A tyrosine on a strand, with a tryptophan and a leucine nearby, marked the site on the outer-membrane lipoprotein LolB of Chromohalobacter salexigens. The site also included strand arginines and glutamates in a helix and a loop. The binders were nanobodies, numbered sequentially like the target. None was made or assayed, and all structures and binding effects were computed.

Target sequence: CASQAPSPDQSRDRGDWEAQIERLQTLDAWSLAGKVGLRTNEGSESANIDWQQRPDTYRILISGPFGAGRTLLTGRPGAVTLTNGEGRFEAETPEALMEQQLGWSLPISALDYWVRGLPAPEGGERIEHDEQGFPQQLRQFGWTIEYRDWTRADTLWMPRRLVMTYGELRATLVANQWQLLSDT

Starting binder: DVQLVESGGGLVQPGGSLRLSCVASGFSFYLSPMGWVRQAPGKGLEWVSEIGYGGDTYYADSVKGRFAISRDNAKNTLYLQMNRLKPEDTAVYYCARGELRRGEIDYAGQGTQVTVSS

Here is the predicted structure of the unmutated complex.
């Protein structure tokens, strides 16, 4: 046989999405390493992203040419800190800090769901599915999220490439590595 | 529970001004697109204005230049400043959550009456 068939290591089958939804909804500890690209009317930039999610906290490190060195975003309920080369800043939401310090924001509070292929729990979402029943396009909060690729992490299918758009802003996230922390 | 409570309607003469308010609760207001729709007597719903997550604003042609939408995320409150009011602006005004430009209303309030008449 061809020991190296030119196809994905695993194929997504009909029913796989439905079978994993609850596990994705309850997944509260994970990490993601990859790249984020930002495109605006003023140009485009890319950076590395390292996101560590825990039940009550998160840590997101963006490093590279988003206008300089490293930006570290850390959060707990009601307390978010952004640290960069100019100092340390605090707010109640990550979106407020990003807007203040970067002049743009991604809705981090919703993004932690969107990176798992889930809508944020507030409702108002619209979801289109591909032929295998996986999310293909999610609209929520005025954002459009296109799921361009999926990857296997342990026993779950996780998004590998997301394109998120809001007006003229386009953010592309490529998850090069997922680590799922199944035990707490 | 999602709640949207409008206020600020009333009777005003043509050329006058009113400011509508909408206090929201039960959802993440600051993430949500919000706006106003209105219904004149005997007519269907008409989209008036929308303000997005990023503070971007949009207006129907019939109100552009006269109305100004704004939001105060710290107070979970949406506003509509209405200037140079015309009799054609007479309607019940509803605060709504959703991408209203697409006709997608997730929730709407009870409405507040605006009457523009001599």
């Amino acid at each position: 046989c061809a020991s190296q068939a030119p196809s994905p290591d695993q194929s997504r089958d009909r029913g796989d999405w439905e079978a994993q939804i609850e596990r994705l909804q309850t997944l509260d500890a994970w990490s993601l390493a990859g790249k984020v690209g930002l495109r605006t009317n003023e140009g485009s930039e890319s950076a590395n992203i390292d996101w560590q999610q825990r039940p009550d906290t998160y840590r997101i490190l963006i490093s590279g040419p988003f206008g300089a060195g490293r930006t570290l975003l850390t959060g707990r309920p009601g307390a978010v800190t952004l640290t960069n080369g100019e100092g340390r800043f605090e707010a109640e939401t990550p979106e407020a800090l990003m807007e203040q310090q970067l002049g743009w924001s991604l809705p981090i509070s919703a993004l932690d769901y969107w990176v798992r292929g889930l809508p944020a729990p507030e409702g108002g979402e619209r979801i289109e599915h591909d032929e295998q029943g996986f999310p293909q396009q999610l609209r929520q909060f005025g954002w459009t999220i296109e799921y361009r690729d999926w990857t296997r992490a342990d026993t779950l299918w996780m998004p590998r490439r997301l394109v998120m758009t809001y007006g003229e802003l386009r953010a592309t996230l490529v998850a090069n590595q997922w680590q799922l922390l199944s035990d707490t | 529970d999602v709640q949207l409570v409008e206020s600020g309607g009333g009777l005003v003469q043509p050329g006058g001004s009113l400011r509508l308010s909408c206090v929201a609760s039960g959802f993440s207001f600051y993430l949500s697109p919000m706006g106003w729709v209105r219904q004149a007597p005997g007519k269907g719903l008409e989209w008036v204005s929308e303000i997005g997550y990023g503070g971007d604003t949009y207006y129907a042609d019939s109100v552009k230049g006269r109305f100004a939408i704004s939001r105060d995320n710290a107070k979970n409150t949406l506003y509509l400043q209405m200037n140079r009011l015309k009799p054609e602006d007479t309607a019940v005004y509803y605060c709504a959550r959703g991408e209203l430009r697409r006709g997608e209303i997730d929730y709407a309030g009870q409405g507040t009456q605006v009457t523009v008449s001599s």

Each variant was compared with the parent sequence, the best design up to that point. All mutations were in the binder.

## Variant 1

For Ser28Arg, Asp56Glu and Arg102Asn, the model expected binding to fall. Arg28 formed a salt bridge with target Glu122, and Glu56 kept the contacts with target Tyr166. However, Asn102 left target Arg139, and binder Glu99 lost its salt bridge to that arginine. No single mutation could be blamed, and none was kept.

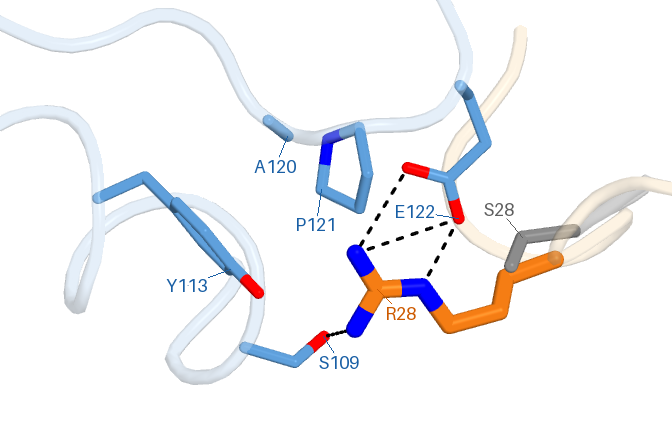
Ser28Arg near target Ser109 and Glu122, with the old side chain gray, the new one orange and target residues blue. In every panel, a dashed line is a polar contact in that particular model; only those that persist from model to model count as bonds in the text.

## Variant 2

With Glu99Ser, the predicted association deteriorated, so the parent sequence stood. In the third binding loop, glutamate had paired with target Arg139 and rested against Gly142. Serine only grazed the glycine and was probably too short to reach the arginine.

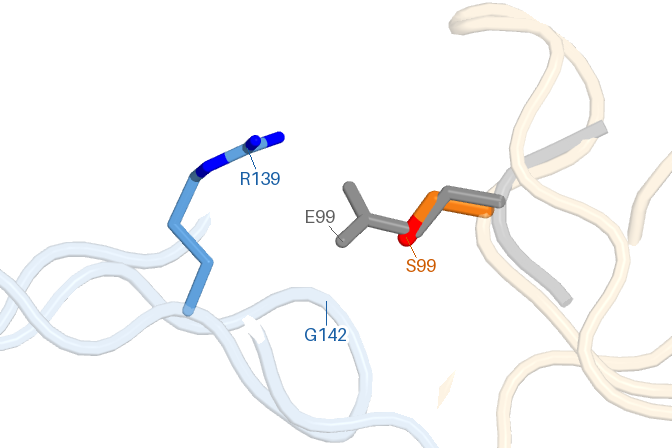
Glu99Ser near target Arg139 and Gly142.

## Variant 3

Once Tyr30Gln, Pro33Asp and Tyr53Ile were introduced, the nanobody was predicted to bind far more loosely. Tyr30 had lain against target Thr93 and Glu95, Pro33 against target Phe141, and Tyr53 among target Glu95, Pro107, Trp143 and Tyr166. Losing these rings plausibly removed much of the packing, but the variant could not be placed reliably. It was discarded.

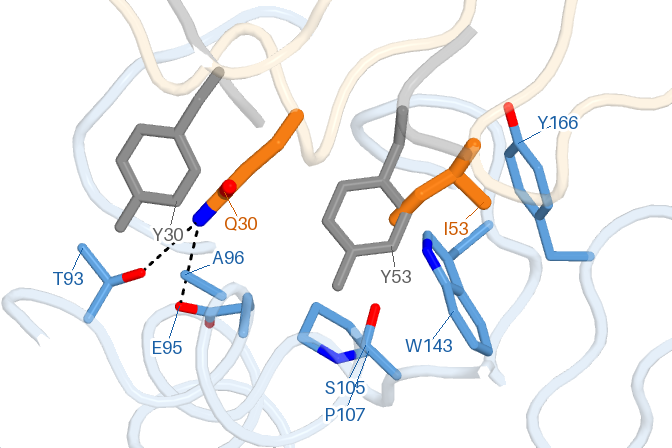
Tyr53Ile and Tyr30Gln with target Thr93, Glu95, Pro107, Trp143 and Tyr166.

## Variant 4

For Tyr30His and Ser32Ala, in the first binding loop, the model expected binding to rise. His30 still lay against target Thr93 and Glu95, but hydrogen-bonded to that glutamate instead of target Ser109. Ala32 settled against target Phe141, which serine had only brushed, and binder Leu31 gained contact with target Glu95. A methyl group may suit the phenyl ring better than a hydroxyl does. Both mutations were carried forward.

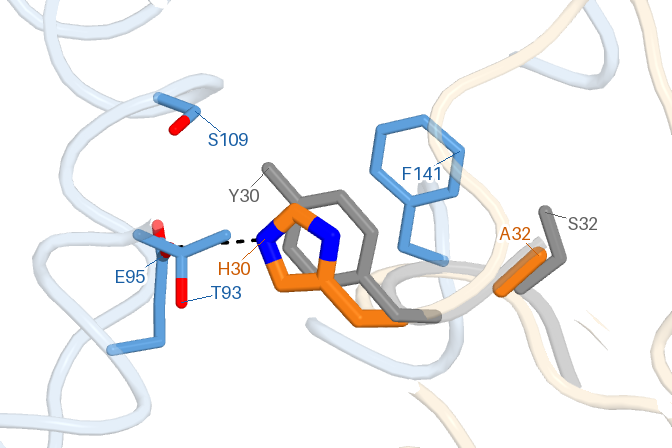
Tyr30His and Ser32Ala near target Thr93, Glu95, Ser109 and Phe141.

## Variant 5

With Arg102Gly and Glu104Thr, the modelled association weakened, and neither was kept. Glycine removed a positive charge from beside target Arg139, but threonine gave up the salt bridges to target Arg126 and Arg139. The lost attraction may have outweighed any relief of repulsion.

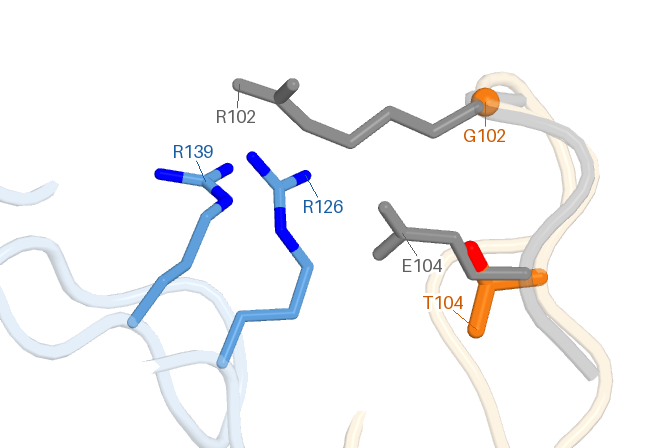
Glu104Thr and Arg102Gly near target Arg126 and Arg139.

## Variant 6

Once Gly54Tyr, Tyr58Asn and Glu99Gln were introduced, the nanobody was predicted to bind more tightly. In the second binding loop, Gly54 had offered only a backbone hydrogen bond to target Tyr166. Tyr54 nestled against target Trp143, Tyr166 and Leu169 and hydrogen-bonded to the backbone of target Ser105. Gln99 replaced the salt bridge to target Arg139 with a hydrogen bond, while position 58 remained out of steady contact. The new ring was the likeliest contributor, though it was not tested alone. All three entered the parent sequence.

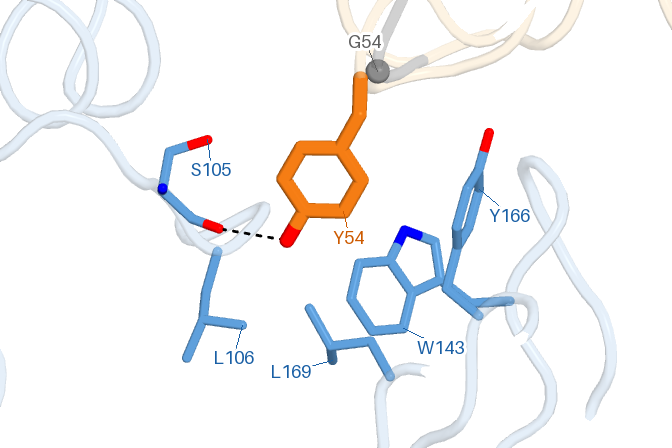
Gly54Tyr near target Ser105, Trp143, Tyr166 and Leu169.

## Variant 7

For Tyr54Asp and Arg102Gln, the model expected binding to fall sharply. Asp54 scarcely reached target Tyr166, and Gln102 made no lasting contact. A short, charged side chain probably suited the largely nonpolar patch poorly. Both mutations were dropped.

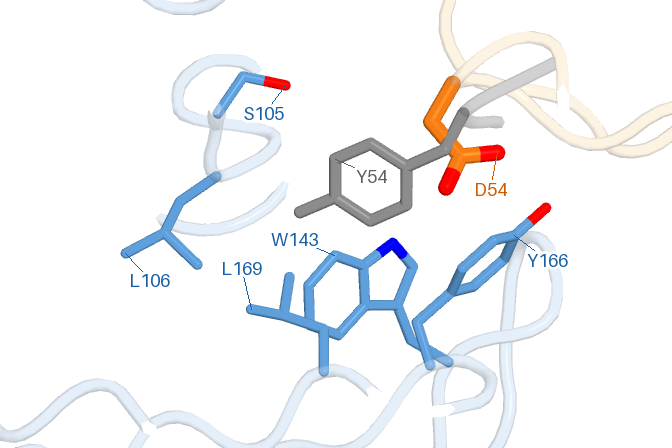
Tyr54Asp near target Ser105, Trp143, Tyr166 and Leu169.

## Variant 8

With Asp56Leu, the predicted association deteriorated greatly. Aspartate had touched and hydrogen-bonded to target Tyr166, whereas leucine did neither. This suggested a need for a polar partner to the tyrosine hydroxyl, and Asp56 stayed.

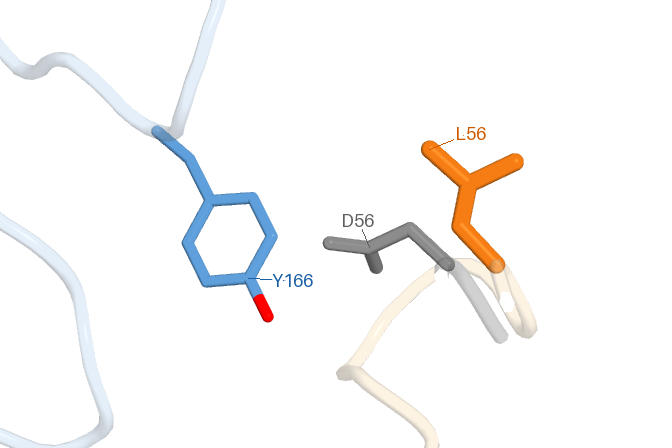
Asp56Leu near target Tyr166.

## Variant 9

Once Tyr53Phe, Glu104Thr and Asp106Tyr were introduced, the nanobody was predicted to bind far more loosely. Phe53 preserved the ring packing but lost hydrogen bonds to target Ser105 and the backbone of target Leu106. Thr104 lost contact with both target arginines, and binder Tyr106 traded a salt bridge with target Arg126 for a hydrogen bond to the backbone of target Gly124. Removing both acids was a plausible cause, and the variant was rejected.

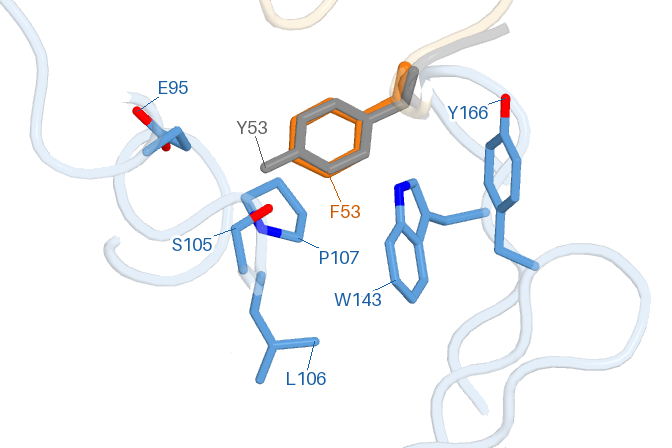
Tyr53Phe near target Ser105, Leu106, Trp143 and Tyr166.

## Variant 10

For Arg101Ser, the model expected binding to rise slightly. Neither residue made steady contact with the target, so the contacts did not explain the gain. Ser101 was carried forward.

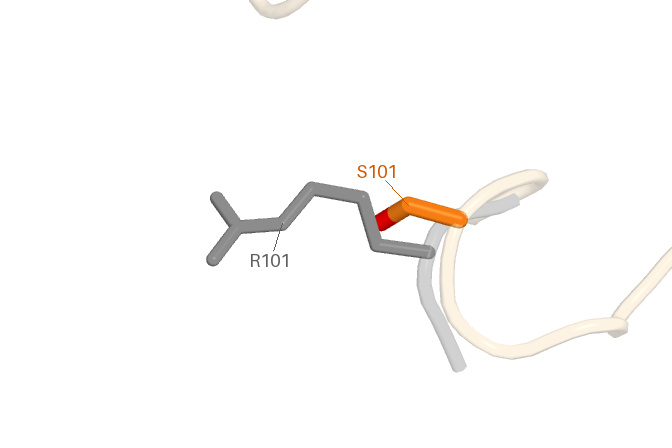
Arg101Ser, with no target residue close enough to be drawn.

## Variant 11

With Ser28Ile, Tyr54Leu and Gln99Leu, the modelled association became much weaker. Ile28 lost the hydrogen bond to target Glu122, Leu54 retained only target Tyr166 as a partner, and Leu99 still lay against target Gly142. Lost hydrogen bonds and reduced coverage at position 54 may both have mattered. The parent sequence was unchanged.

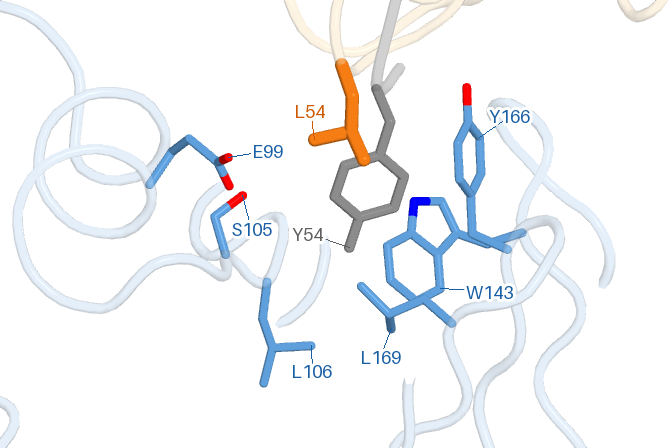
Tyr54Leu near target Ser105, Trp143, Tyr166 and Leu169.

## Variant 12

Once Glu104Trp was introduced, the nanobody was predicted to bind more loosely. Tryptophan lay against target Arg126 and Arg139 but could not form salt bridges with them. Bulk apparently did not compensate for charge, and Glu104 stayed.

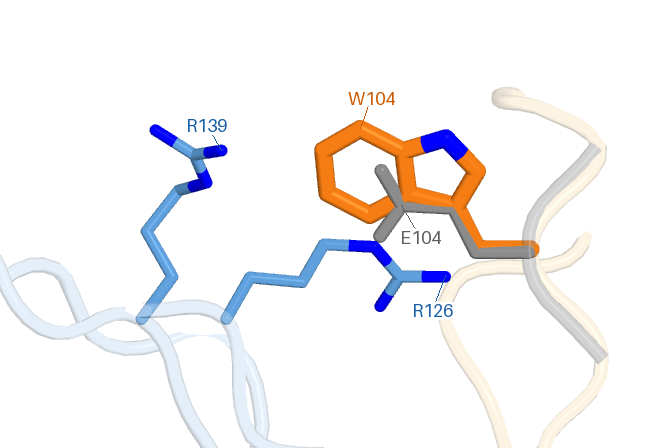
Glu104Trp near target Arg126 and Arg139.

## Variant 13

For Tyr53Phe alone, the model expected binding to hold about level. The ring kept its packing and the backbone kept its bond to target Tyr166, while the hydrogen bonds to target Ser105 and Leu106 disappeared. The hydroxyl therefore seemed dispensable, which pointed to the lost acids in variant 9. The parent sequence retained Tyr53.

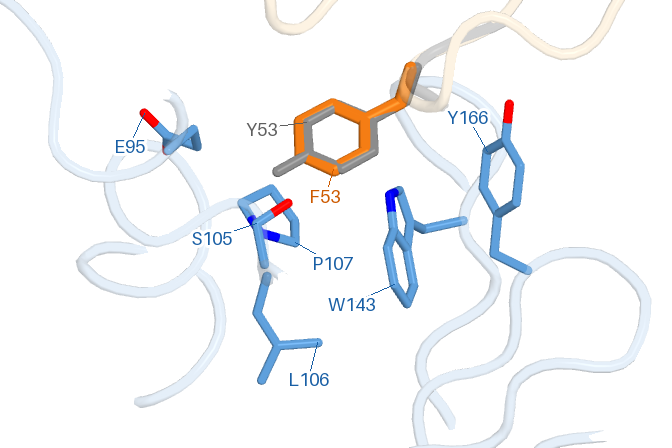
Tyr53Phe among target Glu95, Ser105, Pro107, Trp143 and Tyr166.

## Variant 14

With His30Tyr, the predicted association deteriorated, and His30 stayed. Tyrosine hydrogen-bonded to target Ser109 as well as Glu95, but binder Leu31 lost contact with target Glu95, and binder Tyr53 with target Trp143. The larger ring may have unsettled its neighbours. This reversion supported a contribution from histidine in variant 4.

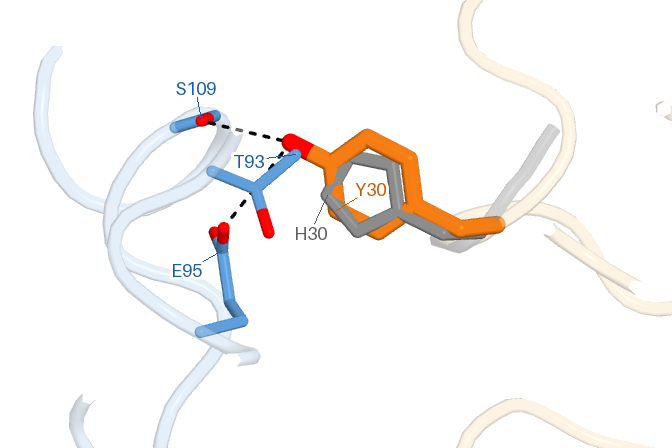
His30Tyr near target Thr93, Glu95 and Ser109.

## Variant 15

Once Phe27Lys was introduced, the nanobody was predicted to bind slightly more tightly. Phenylalanine had rested against target Glu122, whereas lysine hydrogen-bonded to it through the backbone. Binder Val2 and Ser28 also gained contacts with that glutamate. Lys27 formed no salt bridge, so a small shift of the loop may have been responsible. It was carried forward.

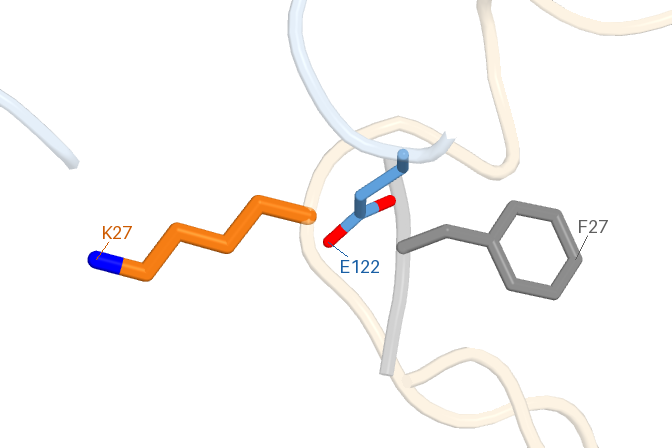
Phe27Lys near target Glu122.

## Variant 16

For Gly52Ile, Arg102Asp and Glu104Trp, the model expected binding to fall steeply. Ile52 pressed against target Tyr166, possibly displacing binder Asp56, which lost its contacts there. Trp104 again forfeited the salt bridges, and Asp102 found no steady partner despite its negative charge. None was kept.

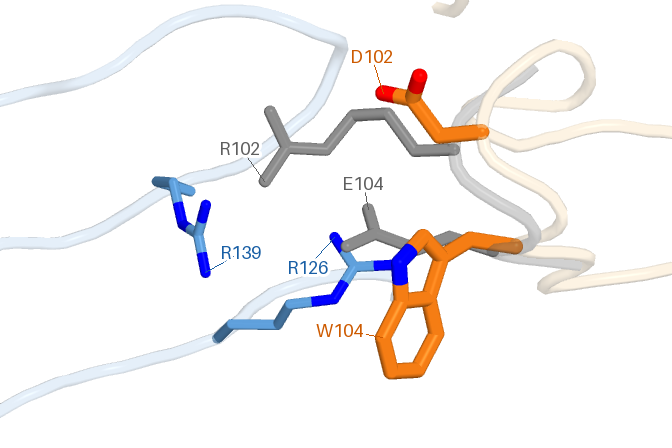
Glu104Trp and Arg102Asp near target Arg126 and Arg139.

## Variant 17

With Lys27Phe, His30Tyr and Glu104Thr, the modelled association weakened greatly. Phe27 only skimmed target Glu122, and Thr104 lost both target arginines. Tyr30 regained its bond to target Ser109, but binder Leu31 again left target Glu95. The penalties probably accumulated, and the variant was rejected.

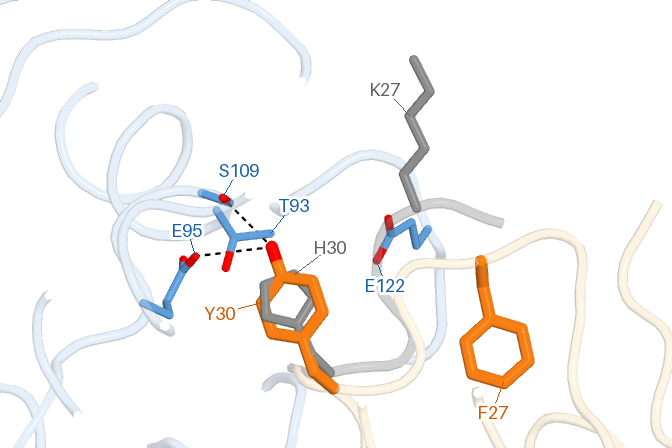
His30Tyr and Lys27Phe near target Thr93, Glu95, Ser109 and Glu122.

## Final design

The best design carried Phe27Lys, Tyr30His, Ser32Ala, Gly54Tyr, Tyr58Asn, Glu99Gln and Arg101Ser. It was predicted to bind far better than the starting binder, with a confidently modelled interface.

Final binder: DVQLVESGGGLVQPGGSLRLSCVASGKSFHLAPMGWVRQAPGKGLEWVSEIGYYGDTNYADSVKGRFAISRDNAKNTLYLQMNRLKPEDTAVYYCARGQLSRGEIDYAGQGTQVTVSS

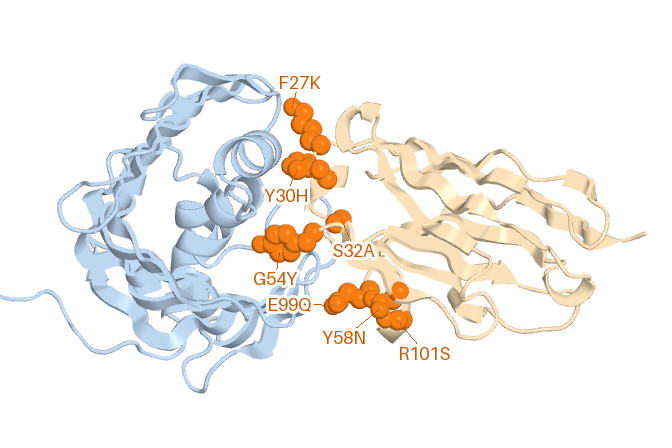
The final complex, with the target pale blue, the binder pale orange and side chains that differ from the start as orange spheres.

## What the predictions favored

Around target Trp143 and Tyr166, the predictions favored aromatic rings at binder positions 53 and 54, with tyrosine or phenylalanine at the first and tyrosine at the second. Binder Asp56 supplied a hydrogen-bond partner for target Tyr166. Opposite target Arg126 and Arg139, they favored glutamate at position 104 and, less certainly, aspartate at 106 and a long polar side chain at 99.

In the first binding loop, they favored His30 against target Glu95 and nonpolar residues at positions 31 to 33 against target Phe141. Binder Lys27 and Ser28 provided hydrogen bonds to target Glu122.

The changes to avoid were removing the charge at 104, shortening 99 to serine, placing leucine at 56 and enlarging 30 to tyrosine. Nonaromatic replacements at 53 or 54 were also disfavored, although these were assessed only alongside other mutations.